A binder for this site on Immunity protein 48 faced a mixed chemical problem. The largely helical surface placed nonpolar side chains, which favor burial, close to charged and polar ones, which give up water only at a cost. An 85-residue minibinder had to accommodate both. All structures and binding effects described here came from computation, not experiment.

Target sequence: MKELGKKGDKKELGKEEDKKEFRTDELENDAILAAAASELEQMVNQVCERIGTPLHETTELQRQVLAAFGFGAVYSITHRDRLTEPQAHALSIRMLIKPFNYSEQQAVDFVDDLIRVASNEETHPVMNTIIHRGINGHVQFVQEDHEALGRNIQEILDAVQQ

Starting binder sequence: MNVEEIFKEFFENFTEEEKEKLRKALEEHVPRDEFDELLFSILERVAKETGNEEGYKKLKEADLSGFAKMNVRFMLALEDAKKQQ

Folding the sequences together gives this model.
Amino acid sequence: MKELGKKGDKKELGKEEDKKEFRTDELENDAILAAAASELEQMVNQVCERIGTPLHETTELQRQVLAAFGFGAVYSITHRDRLTEPQAHALSIRMLIKPFNYSEQQAVDFVDDLIRVASNEETHPVMNTIIHRGINGHVQFVQEDHEALGRNIQEILDAVQQ
Amino acid sequence: MNVEEIFKEFFENFTEEEKEKLRKALEEHVPRDEFDELLFSILERVAKETGNEEGYKKLKEADLSGFAKMNVRFMLALEDAKKQQ
């Protein structure tokens, strides 16, 4: 009985090591995404502070521009932190739901479009430019160059409404 | 004219009823195939009424169908922003 229990314990230990390994990976993935999502929220808040408009008071046009800008930041974080494509996709959807308050279905639709536009300027040059400006915006945010970040996004908002 | 400029020109000829149909379809999250059919039926009407069949052909060839929701969502937002001015 003890040898059978010990053999069972060894199998359970192996299963526990497998569960621990799987759980550890899941916890690390959740932490990585949570930290990135928090960083994106902080950047969006800083952007809204610089343009003088709280996110909930933005027009739909402003919200779409800020969302595409934020998608550029996701691209920047993805390269910095070597996120997988599923992680980057999940992060993008998460950002559009909070802080941008799109529904889950809207967020999925918008992210799918943003991904395609990022790789194909011809179909939407304006949104492609905004995404690329968002890459630079993330760098400006990390460097705490809030004046440059504010000029970056304000120039976009002004140009889009011209 | 690039694809974005062509689409803007067509959009300026959409009726208010057509714009509302598109807005409702976006709000209801209709499948992309269904949305594309609605959009391209409107684009075809505009092409026939304006005589701009070449623009319509370019929009069809540009694979706009894969990005139709984004283009419409952006143009509706842009129009709404201009009305606030």

The binder's fifth helix made most of the starting contacts, with others from its first and third helices and a loop. Each variant was made from the parent, meaning the best design up to that point, and was compared with it.

The first variant combined N71S and A77I in the fifth helix. Binder N71 had only grazed target T123 and H124, while A77 packed against target E60 and L61. The predicted result was a large loss of binding relative to the parent. No reliable bound arrangement emerged, so there were no new contacts to read. Isoleucine may have been too bulky for the alanine's place, but the two edits could not be separated.

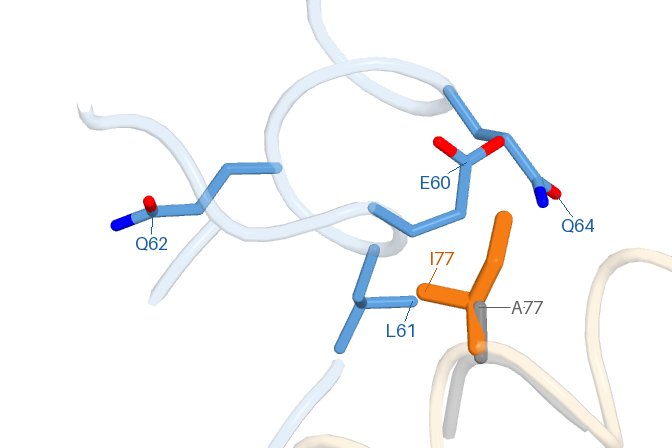
A77I, with the variant laid onto the parent's pose near target E60, L61, Q62 and Q64; the old side chain is gray, the new one orange and the target's residues blue. Each close-up shows one of several predicted models, with close polar atoms joined by dashes; some don't hold up in repeat predictions, and the text doesn't count them.

A77V changed that same alanine, the neighbor of target E60 and L61, on its own. The prediction was that it greatly reduced binding. Again the binder could not be placed with confidence. Valine adds just two methyl groups, but it branches close to the backbone and suits a helix less well, so the result suggested a snug approach with little room to spare.

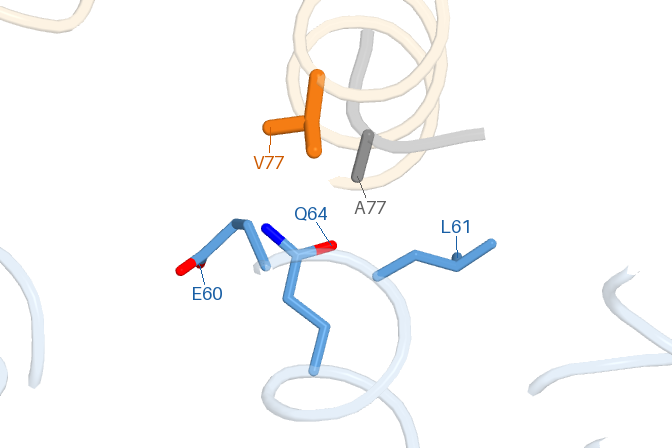
A77V beside target E60, L61 and Q64.

H29N and F74W came together. Binder H29, in a loop, had rested against target Q105 and Q106, and F74 against target L61, H124, M127 and V160. This variant was predicted to bind much more tightly, and it became the parent. W74 kept the phenylalanine's partners and also reached target Q64, V65 and V126, while N29 retained only Q105. Elsewhere, binder L78 met target L61 and binder R32 packed against target D109, although a backbone hydrogen bond between binder M70 and target D113 was lost. The larger indole plausibly filled a mostly nonpolar hollow more completely, though neither edit was tested alone.

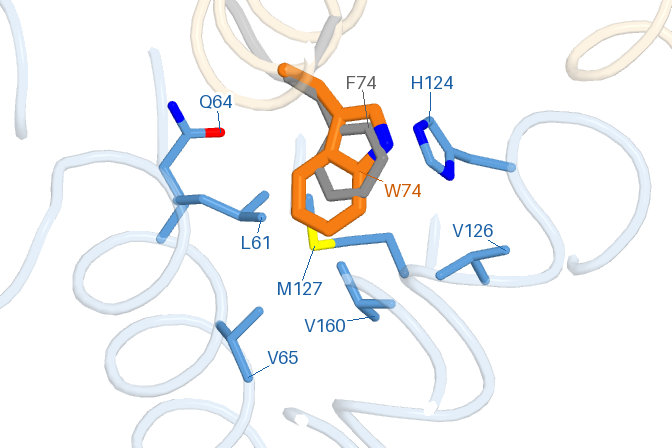
F74W among target L61, Q64, V65, H124, V126, M127 and V160.

K69R exchanged one positive side chain for another where the binder's lysine formed a salt bridge with target D109. Predicted affinity was far lower than the parent's. R69 still made the bridge and also packed against D109, but binder R32 lost both its packing on that aspartate and its hydrogen bond to the aspartate's backbone. The broad guanidinium group may have crowded R32, a reminder that conserving charge need not conserve a network.

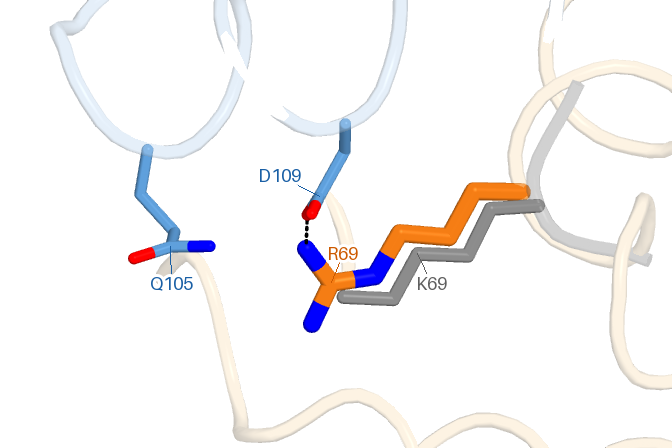
K69R near target Q105 and D109.

N2F was paired with G66Q. Binder N2 had brushed target P125, and the backbone of G66 had hydrogen-bonded to target R116. The computed result was a loss relative to the parent. F2 found no steady partner, and Q66 only skimmed target D113 and R116, without the hydrogen bond, although binder F67 gained contact with D113. Glycine may have allowed a close backbone approach that glutamine obstructed, but N2F could have contributed too.

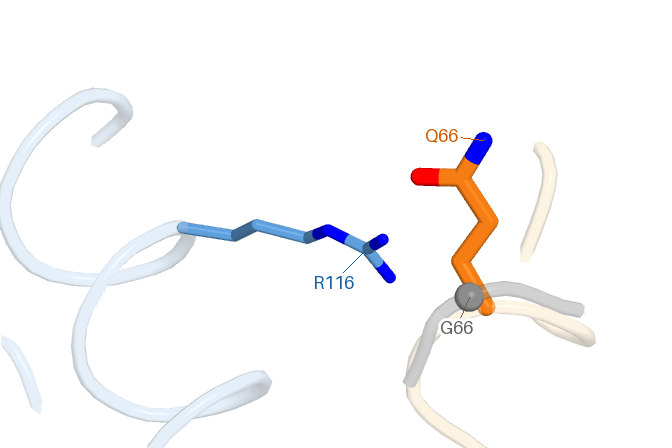
G66Q beside target R116.

The next variant carried E4Q and F67T. Binder E4, in the first helix, had packed against target P125 and V126, and F67 against target R116, V117 and T123. The pair was predicted to enhance binding, and both edits were carried forward. Q4 now lay against target H124 and V126, T67 kept only R116, and binder M70 regained its backbone hydrogen bond to target D113. Removing a charge beside nonpolar residues may have eased burial, or shedding the ring may have let the helix settle. The shares of the two edits remained unknown.

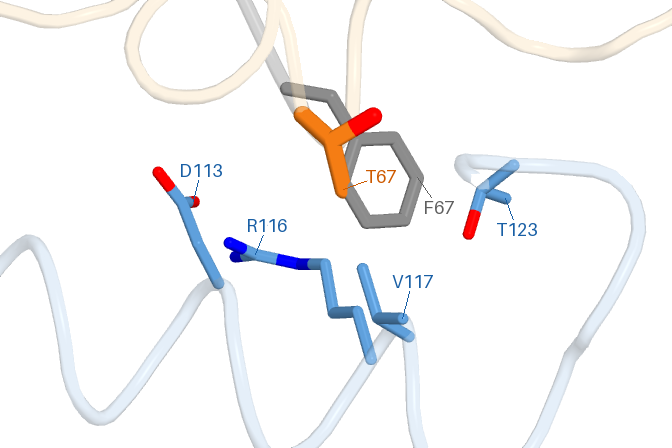
F67T near target D113, R116, V117 and T123.

T67A and W74G then shortened two side chains. Binder T67 had touched target R116, and W74 had spanned the target hollow from L61 and V65 to M127 and V160. Against the parent, this variant was expected to bind far more weakly. It had no dependable docked position. Emptying the hollow and putting flexible glycine in a helix seemed the likelier cause, though T67A was not examined separately.

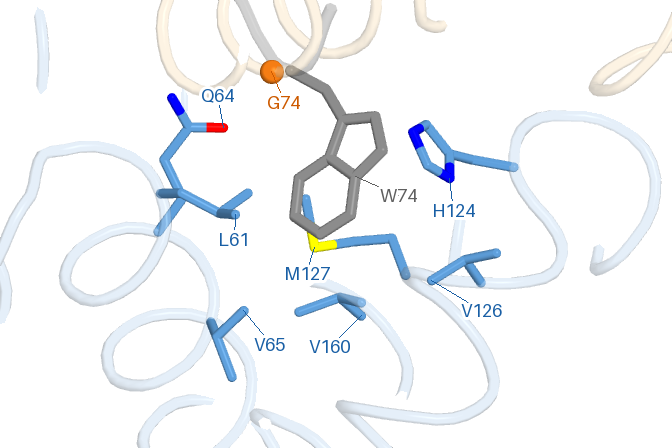
W74G, with the variant laid onto the parent's pose, among target L61, Q64, V65, H124, V126, M127 and V160.

N2S altered a loop residue near the binder's amino terminus that had no stable target contact in this parent. Modelled affinity was similar, and the parent was retained. Serine found no steady partner either, as might be expected of a small polar swap at the margin of an interface.

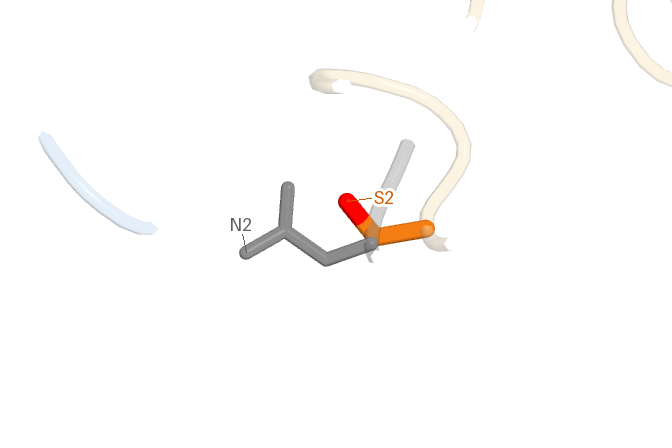
N2S, with no target residue close enough to be drawn.

M70E and L78E put two carboxylates on the fifth helix. Binder M70 had packed against target F110, D113, L114, V117, H124 and M127, and L78 against target L61. The predicted outcome was a large loss. E70 gave up L114, V117 and H124 and brought its negative charge close to target D113, while E78 scarcely reached target L61 and V160. Charge repulsion and the cost of dehydrating carboxylates were both plausible causes, with neither edit singled out.

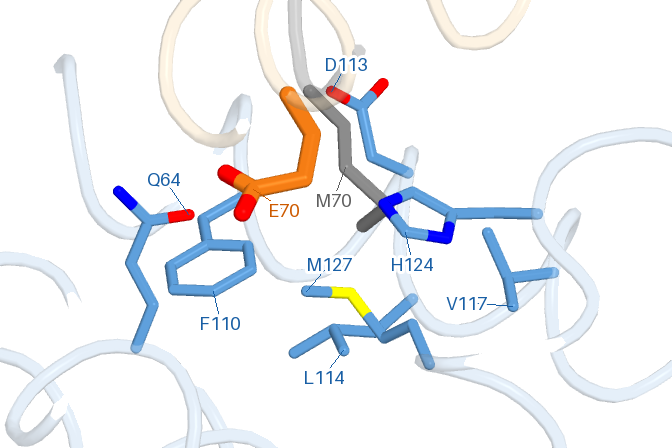
M70E among target Q64, F110, D113, L114, V117, H124 and M127.

M70Q placed a neutral amide of similar length where the methionine had lain among target F110, L114, V117 and their neighbors. It was computed to reduce binding. Q70 made a new hydrogen bond to target Q64 and kept F110, D113 and M127, but lost L114, V117 and H124. The hydrogen bond apparently did not repay the lost packing, which suggested that this pocket preferred a nonpolar occupant even when charge was not at issue.

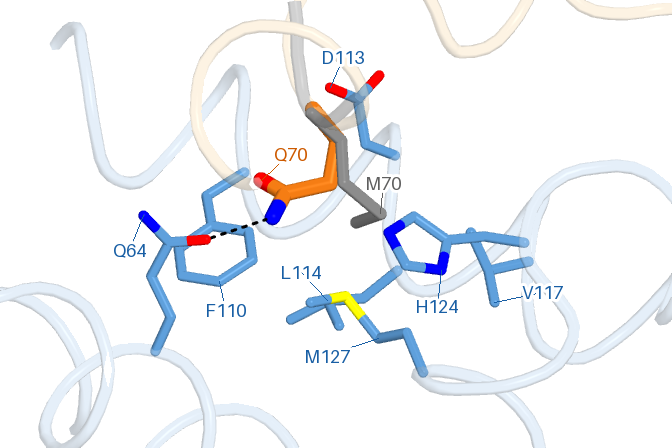
M70Q among target Q64, F110, D113, L114, V117, H124 and M127.

W74I substituted an aliphatic side chain for the binder's indole, which had touched target L61, Q64, V65, H124, V126, M127 and V160. The variant was predicted to bind much more weakly than the parent. No trustworthy complex was obtained. Since phenylalanine and tryptophan had both supported a bound pose, whereas isoleucine and the glycine-containing variant had not, the hollow probably needed the reach and flat face of a ring as well as hydrophobicity.

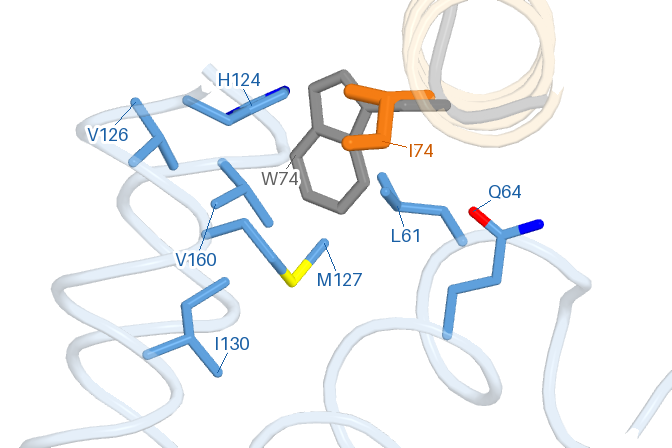
W74I among target L61, Q64, H124, V126, M127, I130 and V160.

N71H changed the binder asparagine that made only glancing contact with target T123 and H124. Predicted affinity was higher, and this variant became the parent. H71 packed against both residues and hydrogen-bonded to the backbone of T123. Binder Q4 also picked up target P125, while W74 lost contact with target Q64. The imidazole likely suited this polar edge because it offered a packing surface and a hydrogen-bonding group together.

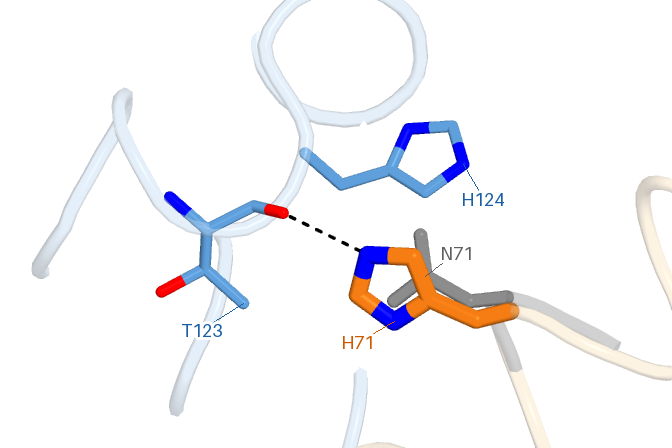
N71H beside target T123 and H124.

R73Q replaced a binder arginine that packed against target Q64 and F110 and shared a backbone hydrogen bond with Q64. The computed result was parity with the parent, so the edit was not kept. Q73 preserved the hydrogen bond but lost the packing, implying that the arginine's charge and length contributed little here.

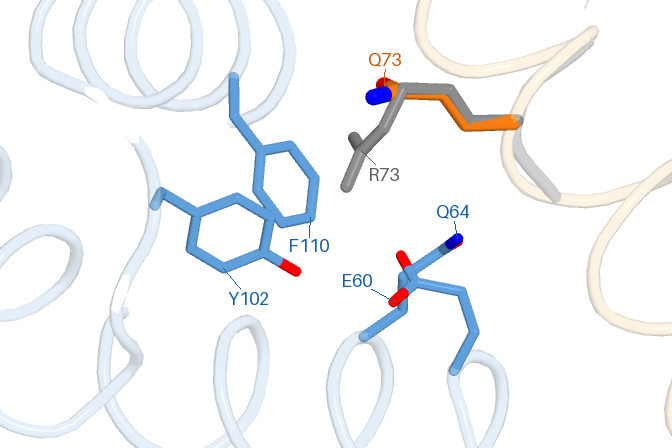
R73Q near target E60, Q64, Y102 and F110.

A77F put an aromatic ring in place of the binder methyl group facing target E60 and L61. It was predicted to reduce binding sharply. F77 touched both residues and target Q64 as well, but binder R73 lost its backbone hydrogen bond to Q64, and binder K69 its packing on target D109. The ring may have wedged the helix away. Together with the valine and isoleucine variants, this pointed to a strict size limit at position 77.

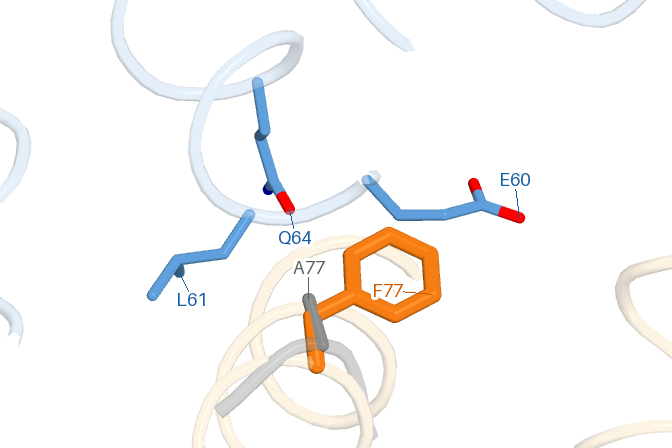
A77F beside target E60, L61 and Q64.

Q4L removed a binder amide that, in this parent, packed against target H124, P125 and V126 and hydrogen-bonded to H124 and the backbone of V126. Variant and parent were expected to bind about equally, and Q4 stayed. L4 kept the packing without the hydrogen bonds, and binder V3 gained contact with target T123. Nonpolar burial may have offset the missing bonds, or those bonds may have been worth little in competition with water.

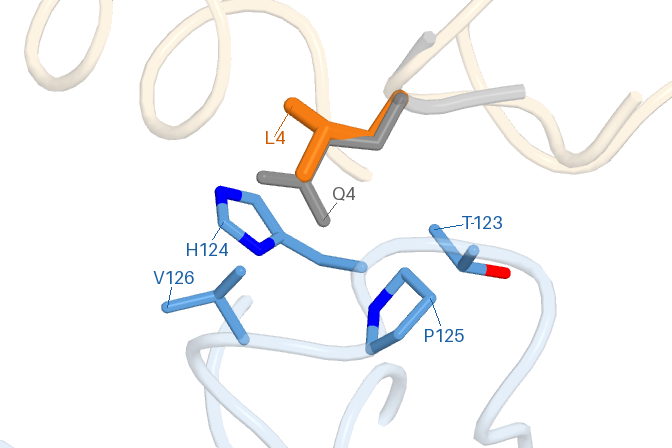
Q4L near target T123, H124, P125 and V126.

R32A truncated the arginine in the binder's third helix, which formed salt bridges with target D109 and D113 and hydrogen-bonded to the backbone of D109. Computed affinity was lower than the parent's. A32 made no lasting contact with the target. The arginine had also sat near the like charge of target R116, but its attraction to the aspartates apparently outweighed that repulsion.

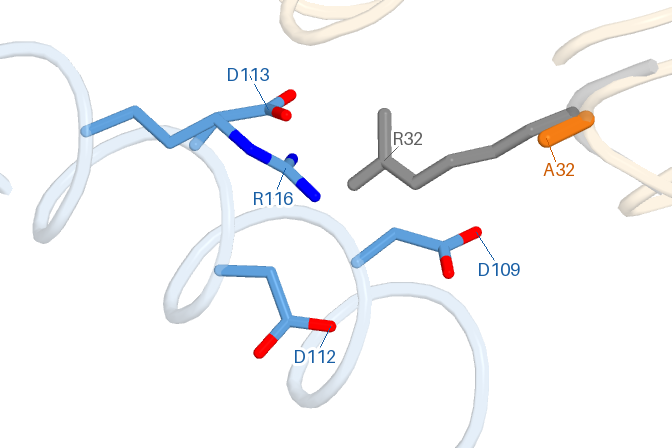
R32A near target D109, D112, D113 and R116.

N29H, a return to the starting residue, was combined with M70W. Binder N29 had touched target Q105, and M70 had packed against target F110, D113, L114, V117 and M127. The predicted result was a large loss relative to the parent. H29 recovered target Q106, while W70 kept the methionine's partners, reached target A68 and hydrogen-bonded to target Q64. Binder R32, however, stopped packing against target D109. The added contacts did not explain the loss; a rigid indole may have strained a pocket suited to methionine, but the effect of N29H could not be excluded.

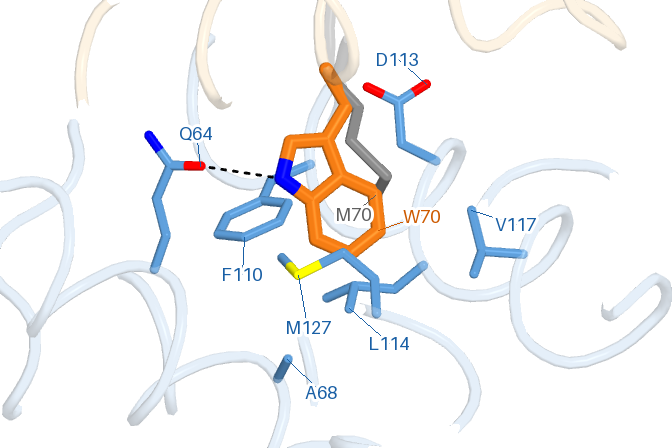
M70W among target Q64, A68, F110, D113, L114, V117 and M127.

The best design overall was the parent established by N71H, carrying E4Q, H29N, F67T, N71H and F74W. It was predicted to bind far better than the starting design, with a confidently modelled interface.

Final binder sequence: MNVQEIFKEFFENFTEEEKEKLRKALEENVPRDEFDELLFSILERVAKETGNEEGYKKLKEADLSGTAKMHVRWMLALEDAKKQQ

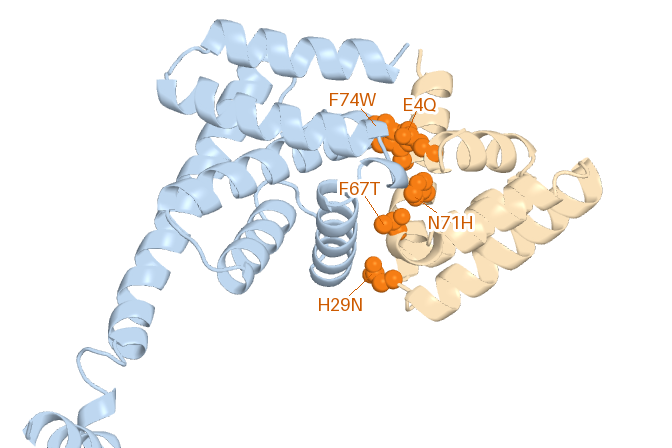
The whole final complex, with the target pale blue, the binder pale orange and the side chains that differ from the start as orange spheres.

For this target, the predictions favored an interface carried by the binder's fifth helix. Binder position 74 called for a large aromatic, tryptophan in the best design, against target L61, V65, V126, M127, I130 and V160. Position 70 did best with flexible, nonpolar methionine against target F110, L114 and V117, and position 77 with alanine against target E60 and L61. Around that core, the predictions favored histidine at binder position 71 beside target T123 and H124, arginine at 32 for target D109 and D113, and lysine at 69 for D109. Glycine at 66, threonine at 67, asparagine at 29 and leucine at 78 were supported only by paired edits, while positions 2, 4 and 73 tolerated the single substitutions tried.

The changes to avoid, by these predictions, were added bulk at binder position 77, loss of the ring at 74, polar or oversized residues at 70, arginine at 69 and removal of the arginine at 32. An extra contact or hydrogen bond was not enough to make a design better when it came at the expense of nonpolar packing or a neighbor's interactions.